Side-chain recognition between a nanobody and a phage tail assembly protein

The target was a phage tail assembly protein from Sphingobium, possibly a single domain of it.

Target sequence: MIPQADLPPGARPDFLLPDNSYQLLYPVTYQVGEERHLLERLQLRRMTGAEKIMAEGPESHTERTINIIASMTSQMKIVLAKIDWVDLDRLDECLGFFTMHGPATGVTS

Starting nanobody, numbered sequentially along the chain: QVQLVESGGGSVQAGGSLRLSCAASGKTSSIGVMGWFRQAPGKEREGVAALKTSGSMTYYADSVKGRFTVSLDNAKNTVYLQMNSLKPEDTALYYCAALNRSSLRAFLAGQIDYWGQGTQVTVSA

Structure prediction before any mutation:
Amino acid sequence: MIPQADLPPGARPDFLLPDNSYQLLYPVTYQVGEERHLLERLQLRRMTGAEKIMAEGPESHTERTINIIASMTSQMKIVLAKIDWVDLDRLDECLGFFTMHGPATGVTS
Amino acid sequence: QVQLVESGGGSVQAGGSLRLSCAASGKTSSIGVMGWFRQAPGKEREGVAALKTSGSMTYYADSVKGRFTVSLDNAKNTVYLQMNSLKPEDTALYYCAALNRSSLRAFLAGQIDYWGQGTQVTVSA
Repeated sequence: MIPQADLPPGARPDFLLPDNSYQLLYPVTYQVGEERHLLERLQLRRMTGAEKIMAEGPESHTERTINIIASMTSQMKIVLAKIDWVDLDRLDECLGFFTMHGPATGVTS
Repeated sequence: QVQLVESGGGSVQAGGSLRLSCAASGKTSSIGVMGWFRQAPGKEREGVAALKTSGSMTYYADSVKGRFTVSLDNAKNTVYLQMNSLKPEDTALYYCAALNRSSLRAFLAGQIDYWGQGTQVTVSA
């Protein structure tokens, strides 16, 4: 069943916290060497030219989303690829919000 | 390089139905959102319905909820707009639109990468 969302145009996503962080609904465990890590939260920000270039790349739209998140968070792409589909869709909305002009979109860097 | 071709417009009496189609060709794997805008004479262009190509989210304008259904055939890269219970107020030029990003917010704000040529829908009383 395809979920249907009521989505106000241009509004800040409810799931984007005031500090521009995103809390995963489904945290991801991953290993670096022998160490176990838990990804629970991604710190997002407004996108720069680097992310705009990635958004214009030849990859599928999902792969471009992962590339952009990796760039802004310094998280490894292999870890981000484990993020739940629902979290990726919500992250896409956060990224779209950051392409808009306005005081609610966060801190200028 | 994506081309969008609309079809299915026409004239119908109030209460009738029409089904619009929009076929995408070219580098369609880049498309994250497809949907429809409309513009009536003397009015601003407005978003009507859209969906993420993943199938995870849809949008409907309040004026069309319950009457219009947007759907996607991924195998044919074709988005449809089923318009039921049509009213004279639905008369407009309908445009297919596509965005390379997967954000309905960006789509509805008018950040559109590809536009179709438009197809006229006329609903007579």

All structures and binding effects described here were predicted by computation, and none was measured.

The first mutant, S30->D with T58->P, was predicted to grip the target less firmly than the starting design, which served as the baseline. In the binder, S30 of CDR1 had made a backbone hydrogen bond to target R64, while T58 of CDR2 only grazed target P3, Q4 and A5. The mutant could not be placed reliably on the target. Proline may have strained CDR2, but the effects of the two mutations could not be separated.

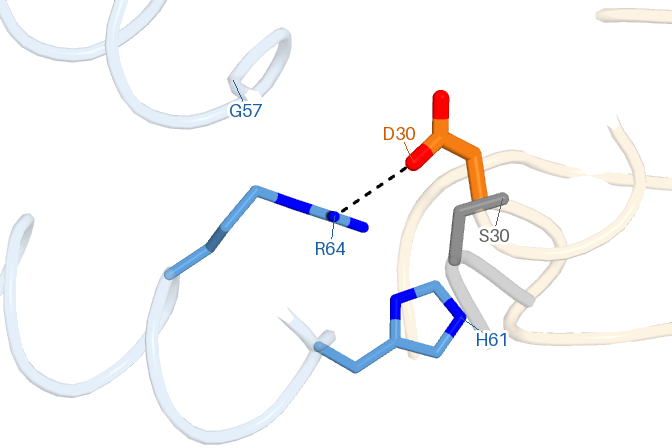
S30->D near target G57, H61 and R64, with the old side chain gray, the new one orange and target residues blue. Throughout, dashed lines are the polar contacts of just the one model drawn; the description keeps to bonds found in a majority of the models.

With L104->Q and R105->L in CDR3, the modelled complex weakened. Both original residues had donated backbone hydrogen bonds to target E93, and L104 lay against target L7. The binder's R105 also formed a salt bridge with E93, rested on target P13 and hydrogen-bonded to the backbone of target A11. No dependable pose emerged. Leucine can supply neither the charge nor the side-chain hydrogen bonds of arginine, a plausible cause, although Q104 may have contributed.

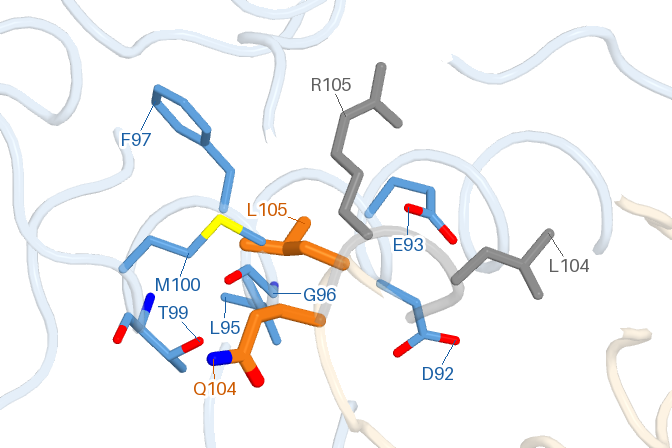
L104->Q and R105->L laid onto the earlier pose, near target D92, E93, G96, F97 and M100.

Against the baseline, the CDR3 mutant R101->W with S102->R won on predicted affinity. R101 had only brushed target A55 and L95, whereas tryptophan lay against target A55, R64, I68 and L95 and hydrogen-bonded to the backbone of D92. At binder position 102, simple contact with target D92 became a salt bridge, joined by a hydrogen bond to target T62 and packing against H61 and W85. Either mutation could have supplied the gain, and both were carried forward.

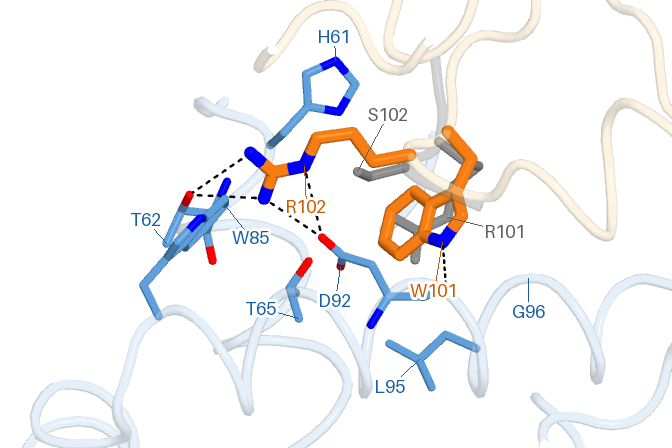
R101->W and S102->R among target H61, T62, W85, D92 and L95.

The target was predicted to associate far less readily with the W101->R, R105->I mutant than with the new baseline. The pair removed the tryptophan's packing along with the arginine that linked target E93 to the loop around A11, and no reliable pose remained. A second setback involving binder R105 cast suspicion on that position, without isolating it.

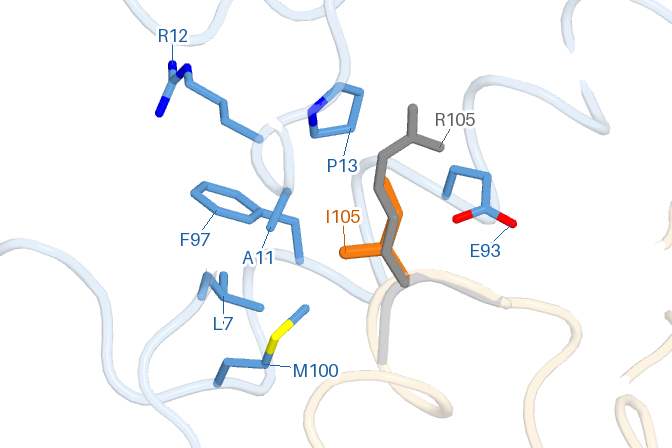
R105->I laid onto the earlier pose, near target L7, A11, P13, E93 and F97.

N100->Q yielded a binder expected to hold the target about as firmly as the baseline. The CDR3 asparagine had been in only marginal contact with target H61 and R64. Glutamine made a hydrogen bond to H61, but through its backbone, so the longer side chain apparently added little. The mutation was not kept.

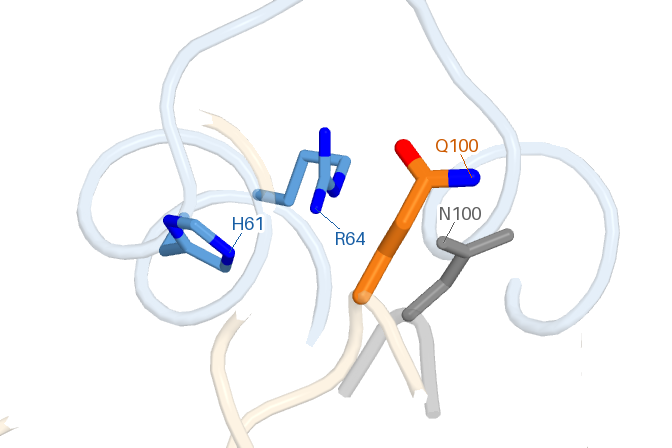
N100->Q beside target H61 and R64.

Owing to R105->F, the predicted complex weakened greatly. Here the binder's arginine was replaced on its own, and again the mutant had no trustworthy pose. Phenylalanine offers bulk and a flat surface, but cannot pair with target E93 or donate a side-chain hydrogen bond to the backbone of target A11. Together with the leucine and isoleucine results, this suggested that the site needed arginine's charged, hydrogen-bonding tip.

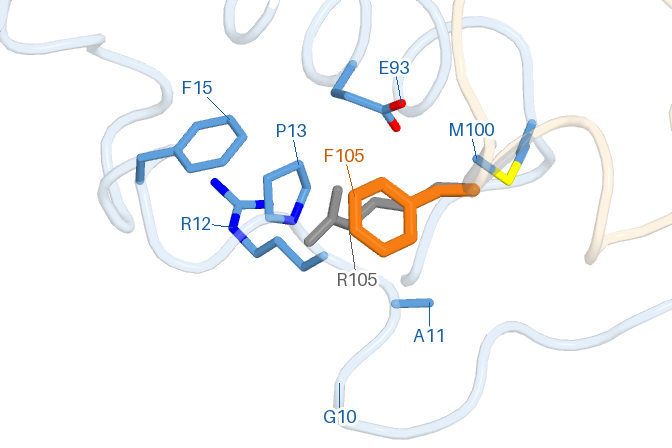
R105->F laid onto the earlier pose, near target A11, P13, E93 and M100.

The N100->S mutant roughly tied with the baseline on predicted affinity. Serine kept no persistent contact with the target, but the asparagine had offered little to lose at target H61 and R64. Since both a longer and a shorter side chain were tolerated, this binder position seemed to contribute little. N100 stayed.

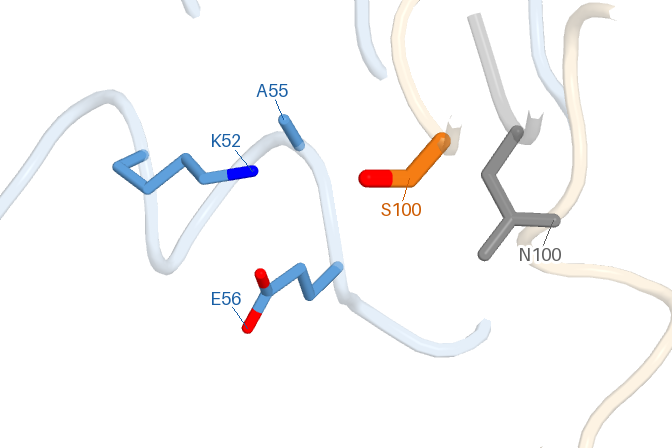
N100->S with target K52, A55 and E56.

The R102->L mutant was predicted to associate less readily than the baseline. Leucine still lay against target H61 and D92, but gave up the salt bridge to D92, the hydrogen bond to T62 and the contact with W85. Hydrophobic contact alone was apparently a poor exchange beside an acidic residue and a hydroxyl group.

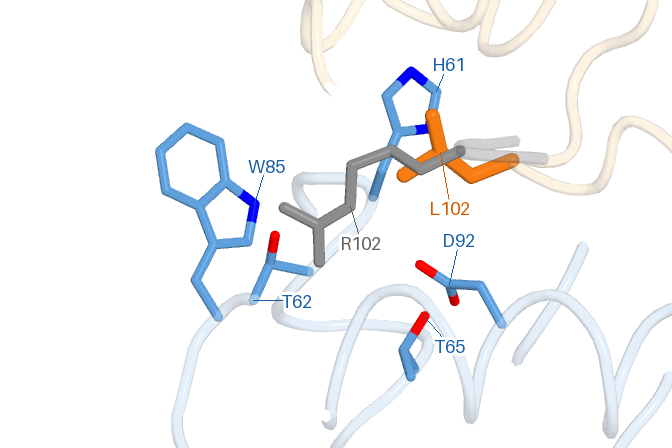
R102->L among target H61, T62, T65, W85 and D92.

M57->H, in CDR2, gave a binder with a looser predicted grip than the baseline. Methionine had rested against target E93, and histidine traded that contact for a hydrogen bond to target D89. The flexible methionine may have fitted this helix face better, and a new hydrogen bond can be worth little when both partners must give up water to form it.

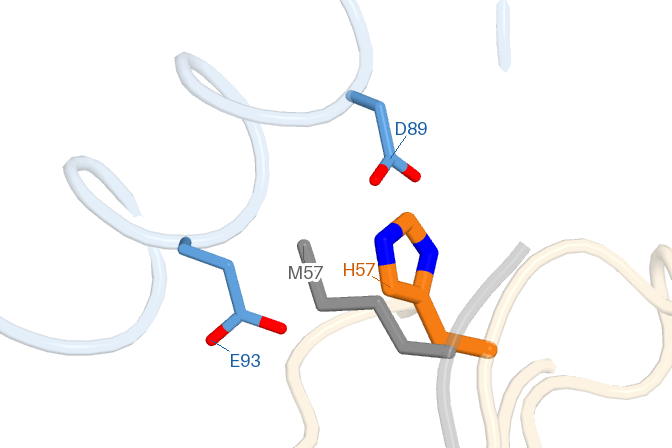
M57->H beside target D89 and E93.

With R102->F, the modelled complex was again weaker than the baseline. An aromatic ring might in principle stack against target H61 or W85, but no reliable pose was found to show this. Like leucine, phenylalanine lacked the means to reproduce the arginine's polar bonds to target D92 and T62.

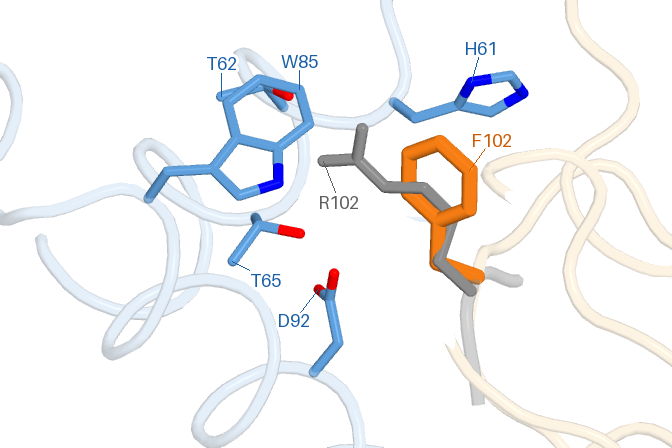
R102->F near target H61, T62, T65, W85 and D92.

The mutant combining S54->N in CDR2 with G110->V in CDR3 lost to the baseline on predicted affinity. Neither original residue had touched the target consistently. Asparagine gained a hydrogen bond to target D89 and valine remained out of contact, while the binder's R102 lost its interactions with target T62 and W85. That indirect cost may have outweighed the new bond, though it could not be assigned to either mutation.

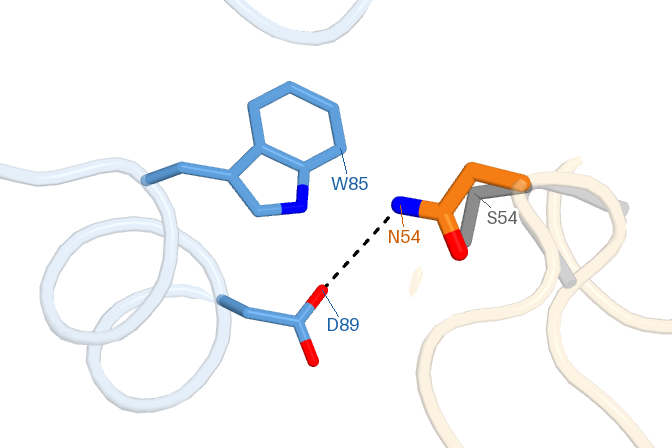
S54->N near target W85 and D89.

The target was predicted to associate more readily with the A106->L mutant than with the baseline. This CDR3 alanine had sat against target G96, where the absence of a side chain leaves room on the helix surface. Leucine kept that contact and reached target M100. The neighboring binder residue R105 also gained hydrogen bonds to the backbone of target L7, P8 and G10. The larger hydrophobic group probably filled the space and helped seat CDR3, and the mutant became the baseline.

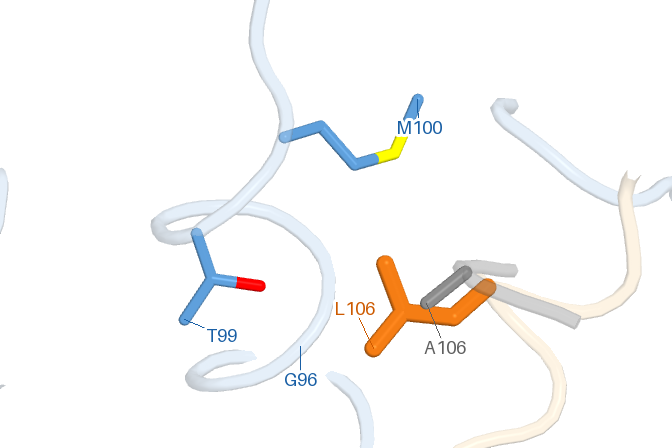
A106->L near target G96, T99 and M100, with the old binder laid onto the new pose.

F107->Y produced a binder expected to grip less firmly than this baseline. The CDR3 phenylalanine had lain against target P9, whereas tyrosine made no lasting contact and the pose shifted. Binder T58 picked up contacts with target I2 and P3, but M57 lost target E93, Y59 lost target P9, and R105 lost its bond to the target L7 backbone. The cost seemed to lie in this rearrangement more than in the hydroxyl itself.

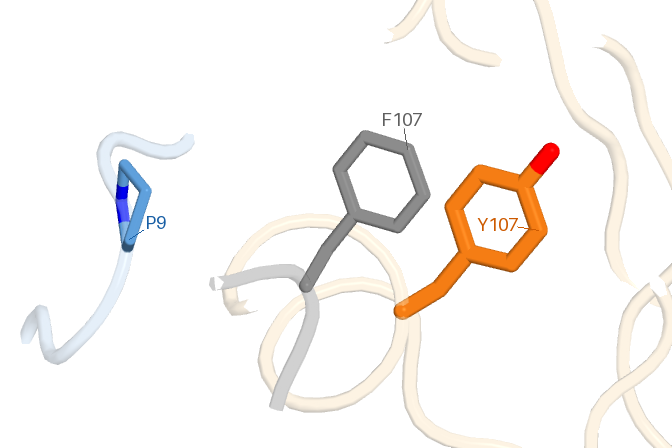
F107->Y beside target P9.

Owing to R102->Y, the computed complex weakened. Tyrosine touched only target H61, losing the interactions with D92 and T62, and a new contact between binder W101 and H61 did not compensate. Leucine, phenylalanine and tyrosine had now all fallen short, which pointed to arginine's charge and reach as the useful properties.

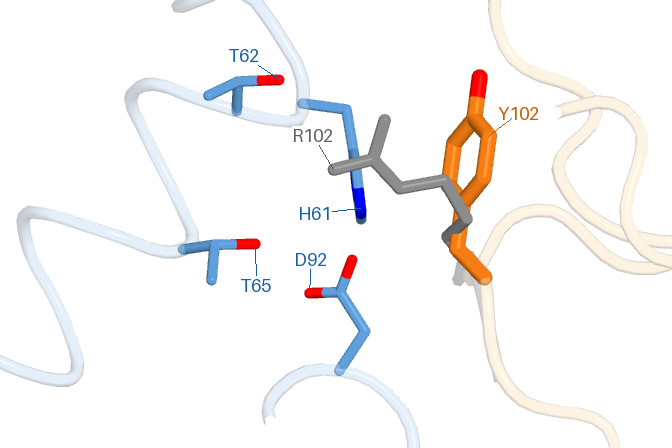
R102->Y near target H61, T62, T65 and D92.

Against the baseline, W101->R on its own came out ahead on predicted affinity and was kept. It surrendered packing against target A55, I68 and L95 and the bond to the D92 backbone, and made a hydrogen bond to target T99 instead. Binder L106 gained contact with T99, and binder Q111 with target M100, so CDR3 may have settled better against that end of the helix. Since this restored the starting residue, the earlier gain from R101->W with S102->R probably came from R102, and the steep loss from W101->R with R105->I from removing R105.

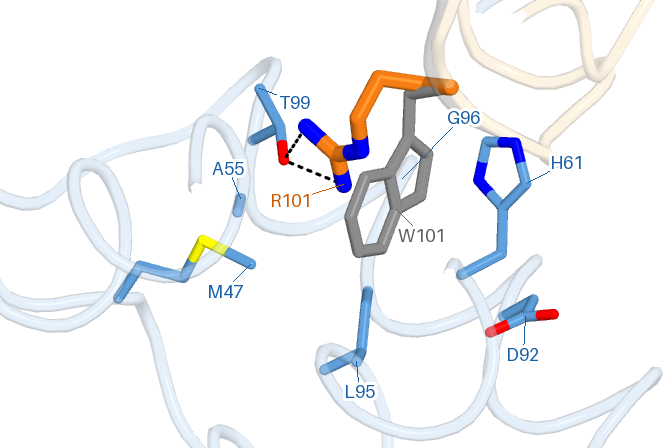
W101->R among target A55, H61, D92, L95, G96 and T99.

The N100->K, L108->I mutant was predicted to associate about as readily as the new baseline. Lysine retained the backbone hydrogen bond that asparagine now made to target H61, an interaction that needs no particular side chain. Isoleucine, like leucine, lay against target P9 and M100. The binder's framework residue K65 lost its packing against target D6 without evident cost. Neither mutation was adopted.

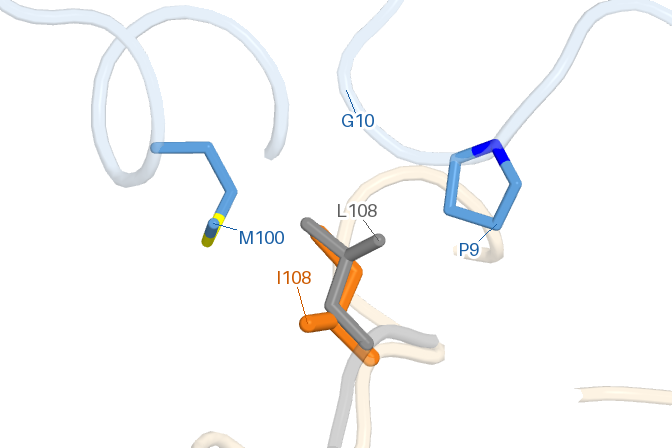
L108->I near target P9, G10 and M100.

F107->Y, introduced into the baseline that now carried R101, left the predicted grip about as firm as before. Phenylalanine and tyrosine alike only skimmed target P9. The contrast with the earlier result suggested that the mutation's effect depended on how the rest of CDR3 sat, and with the ring at the margin of the interface a hydroxyl mattered little. F107 stayed.

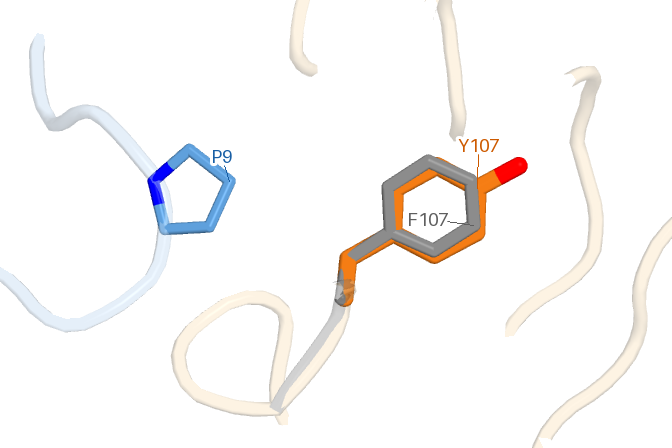
F107->Y with target P9.

With L106->S, the modelled complex weakened sharply. Leucine had covered target G96, T99 and M100, and serine replaced this packing with hydrogen bonds to T99 and the G96 backbone. Elsewhere, binder K52, R105 and Q111 gained interactions, while Y59, K65 and R102 lost packing against target P9, D6 and W85, respectively. As the comparison with alanine had implied, this site appeared to reward hydrophobic bulk, for which added hydrogen bonds were no substitute.

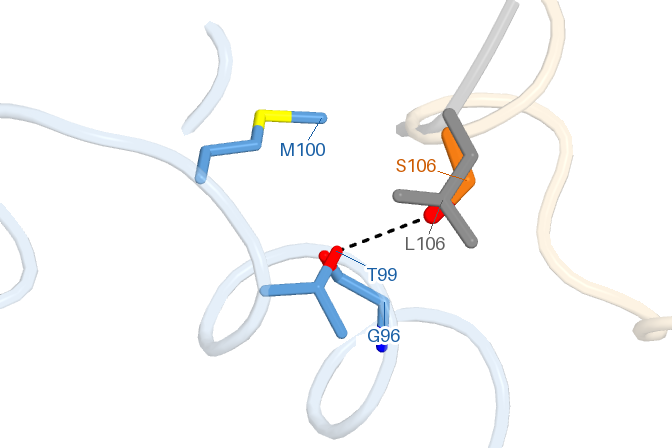
L106->S against target G96, T99 and M100.

L108->I alone was about even with the baseline on predicted affinity. Both isomers lay against target P9 and M100, so this hydrophobic contact seemed indifferent to where the side chain branched. Leucine was retained.

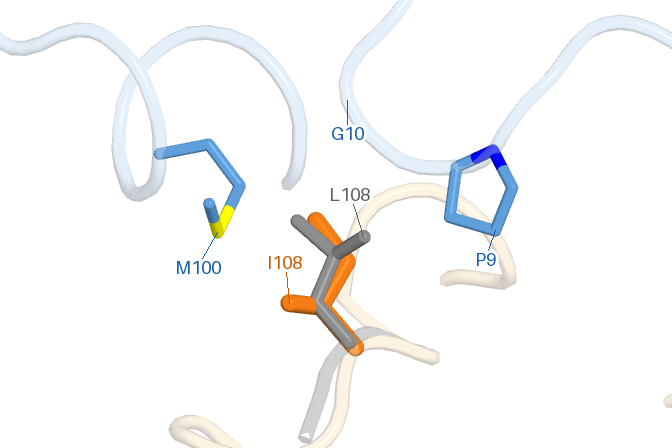
L108->I with target P9, G10 and M100.

The best design overall was therefore the baseline reached with W101->R. It differed from the start only by S102->R and A106->L and was predicted to bind far better, although confidence in its modelled interface was moderate.

Final nanobody: QVQLVESGGGSVQAGGSLRLSCAASGKTSSIGVMGWFRQAPGKEREGVAALKTSGSMTYYADSVKGRFTVSLDNAKNTVYLQMNSLKPEDTALYYCAALNRRSLRLFLAGQIDYWGQGTQVTVSA

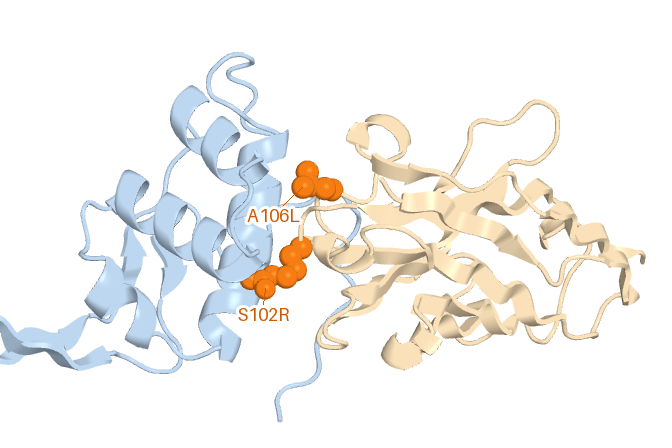
The whole final complex, with the target pale blue, the binder pale orange and the side chains changed from the start as orange spheres.

The predictions favored an interface carried mainly by three CDR3 positions of the binder. Position 105 called for arginine, which paired with target E93 and hydrogen-bonded to the backbone of the target loop from P8 to A11. Position 102 also called for arginine, pairing with target D92 while reaching T62, H61 and W85. Position 106 favored a substantial hydrophobic side chain, leucine among those tried, over target G96, T99 and M100.

Around this core, the models preferred arginine to tryptophan at binder position 101 and methionine to histidine at 57, while K52 and K65 supplied salt bridges to target D89 and E93 and to target D6, respectively. Position 100 tolerated varied polar residues, 108 accepted leucine or isoleucine, and tyrosine offered no advantage at 107. The changes to avoid, by these predictions, were aliphatic or aromatic replacements for R102 or R105, a small polar residue at 106, and new hydrogen bonds gained at the expense of packing at 57 or 106.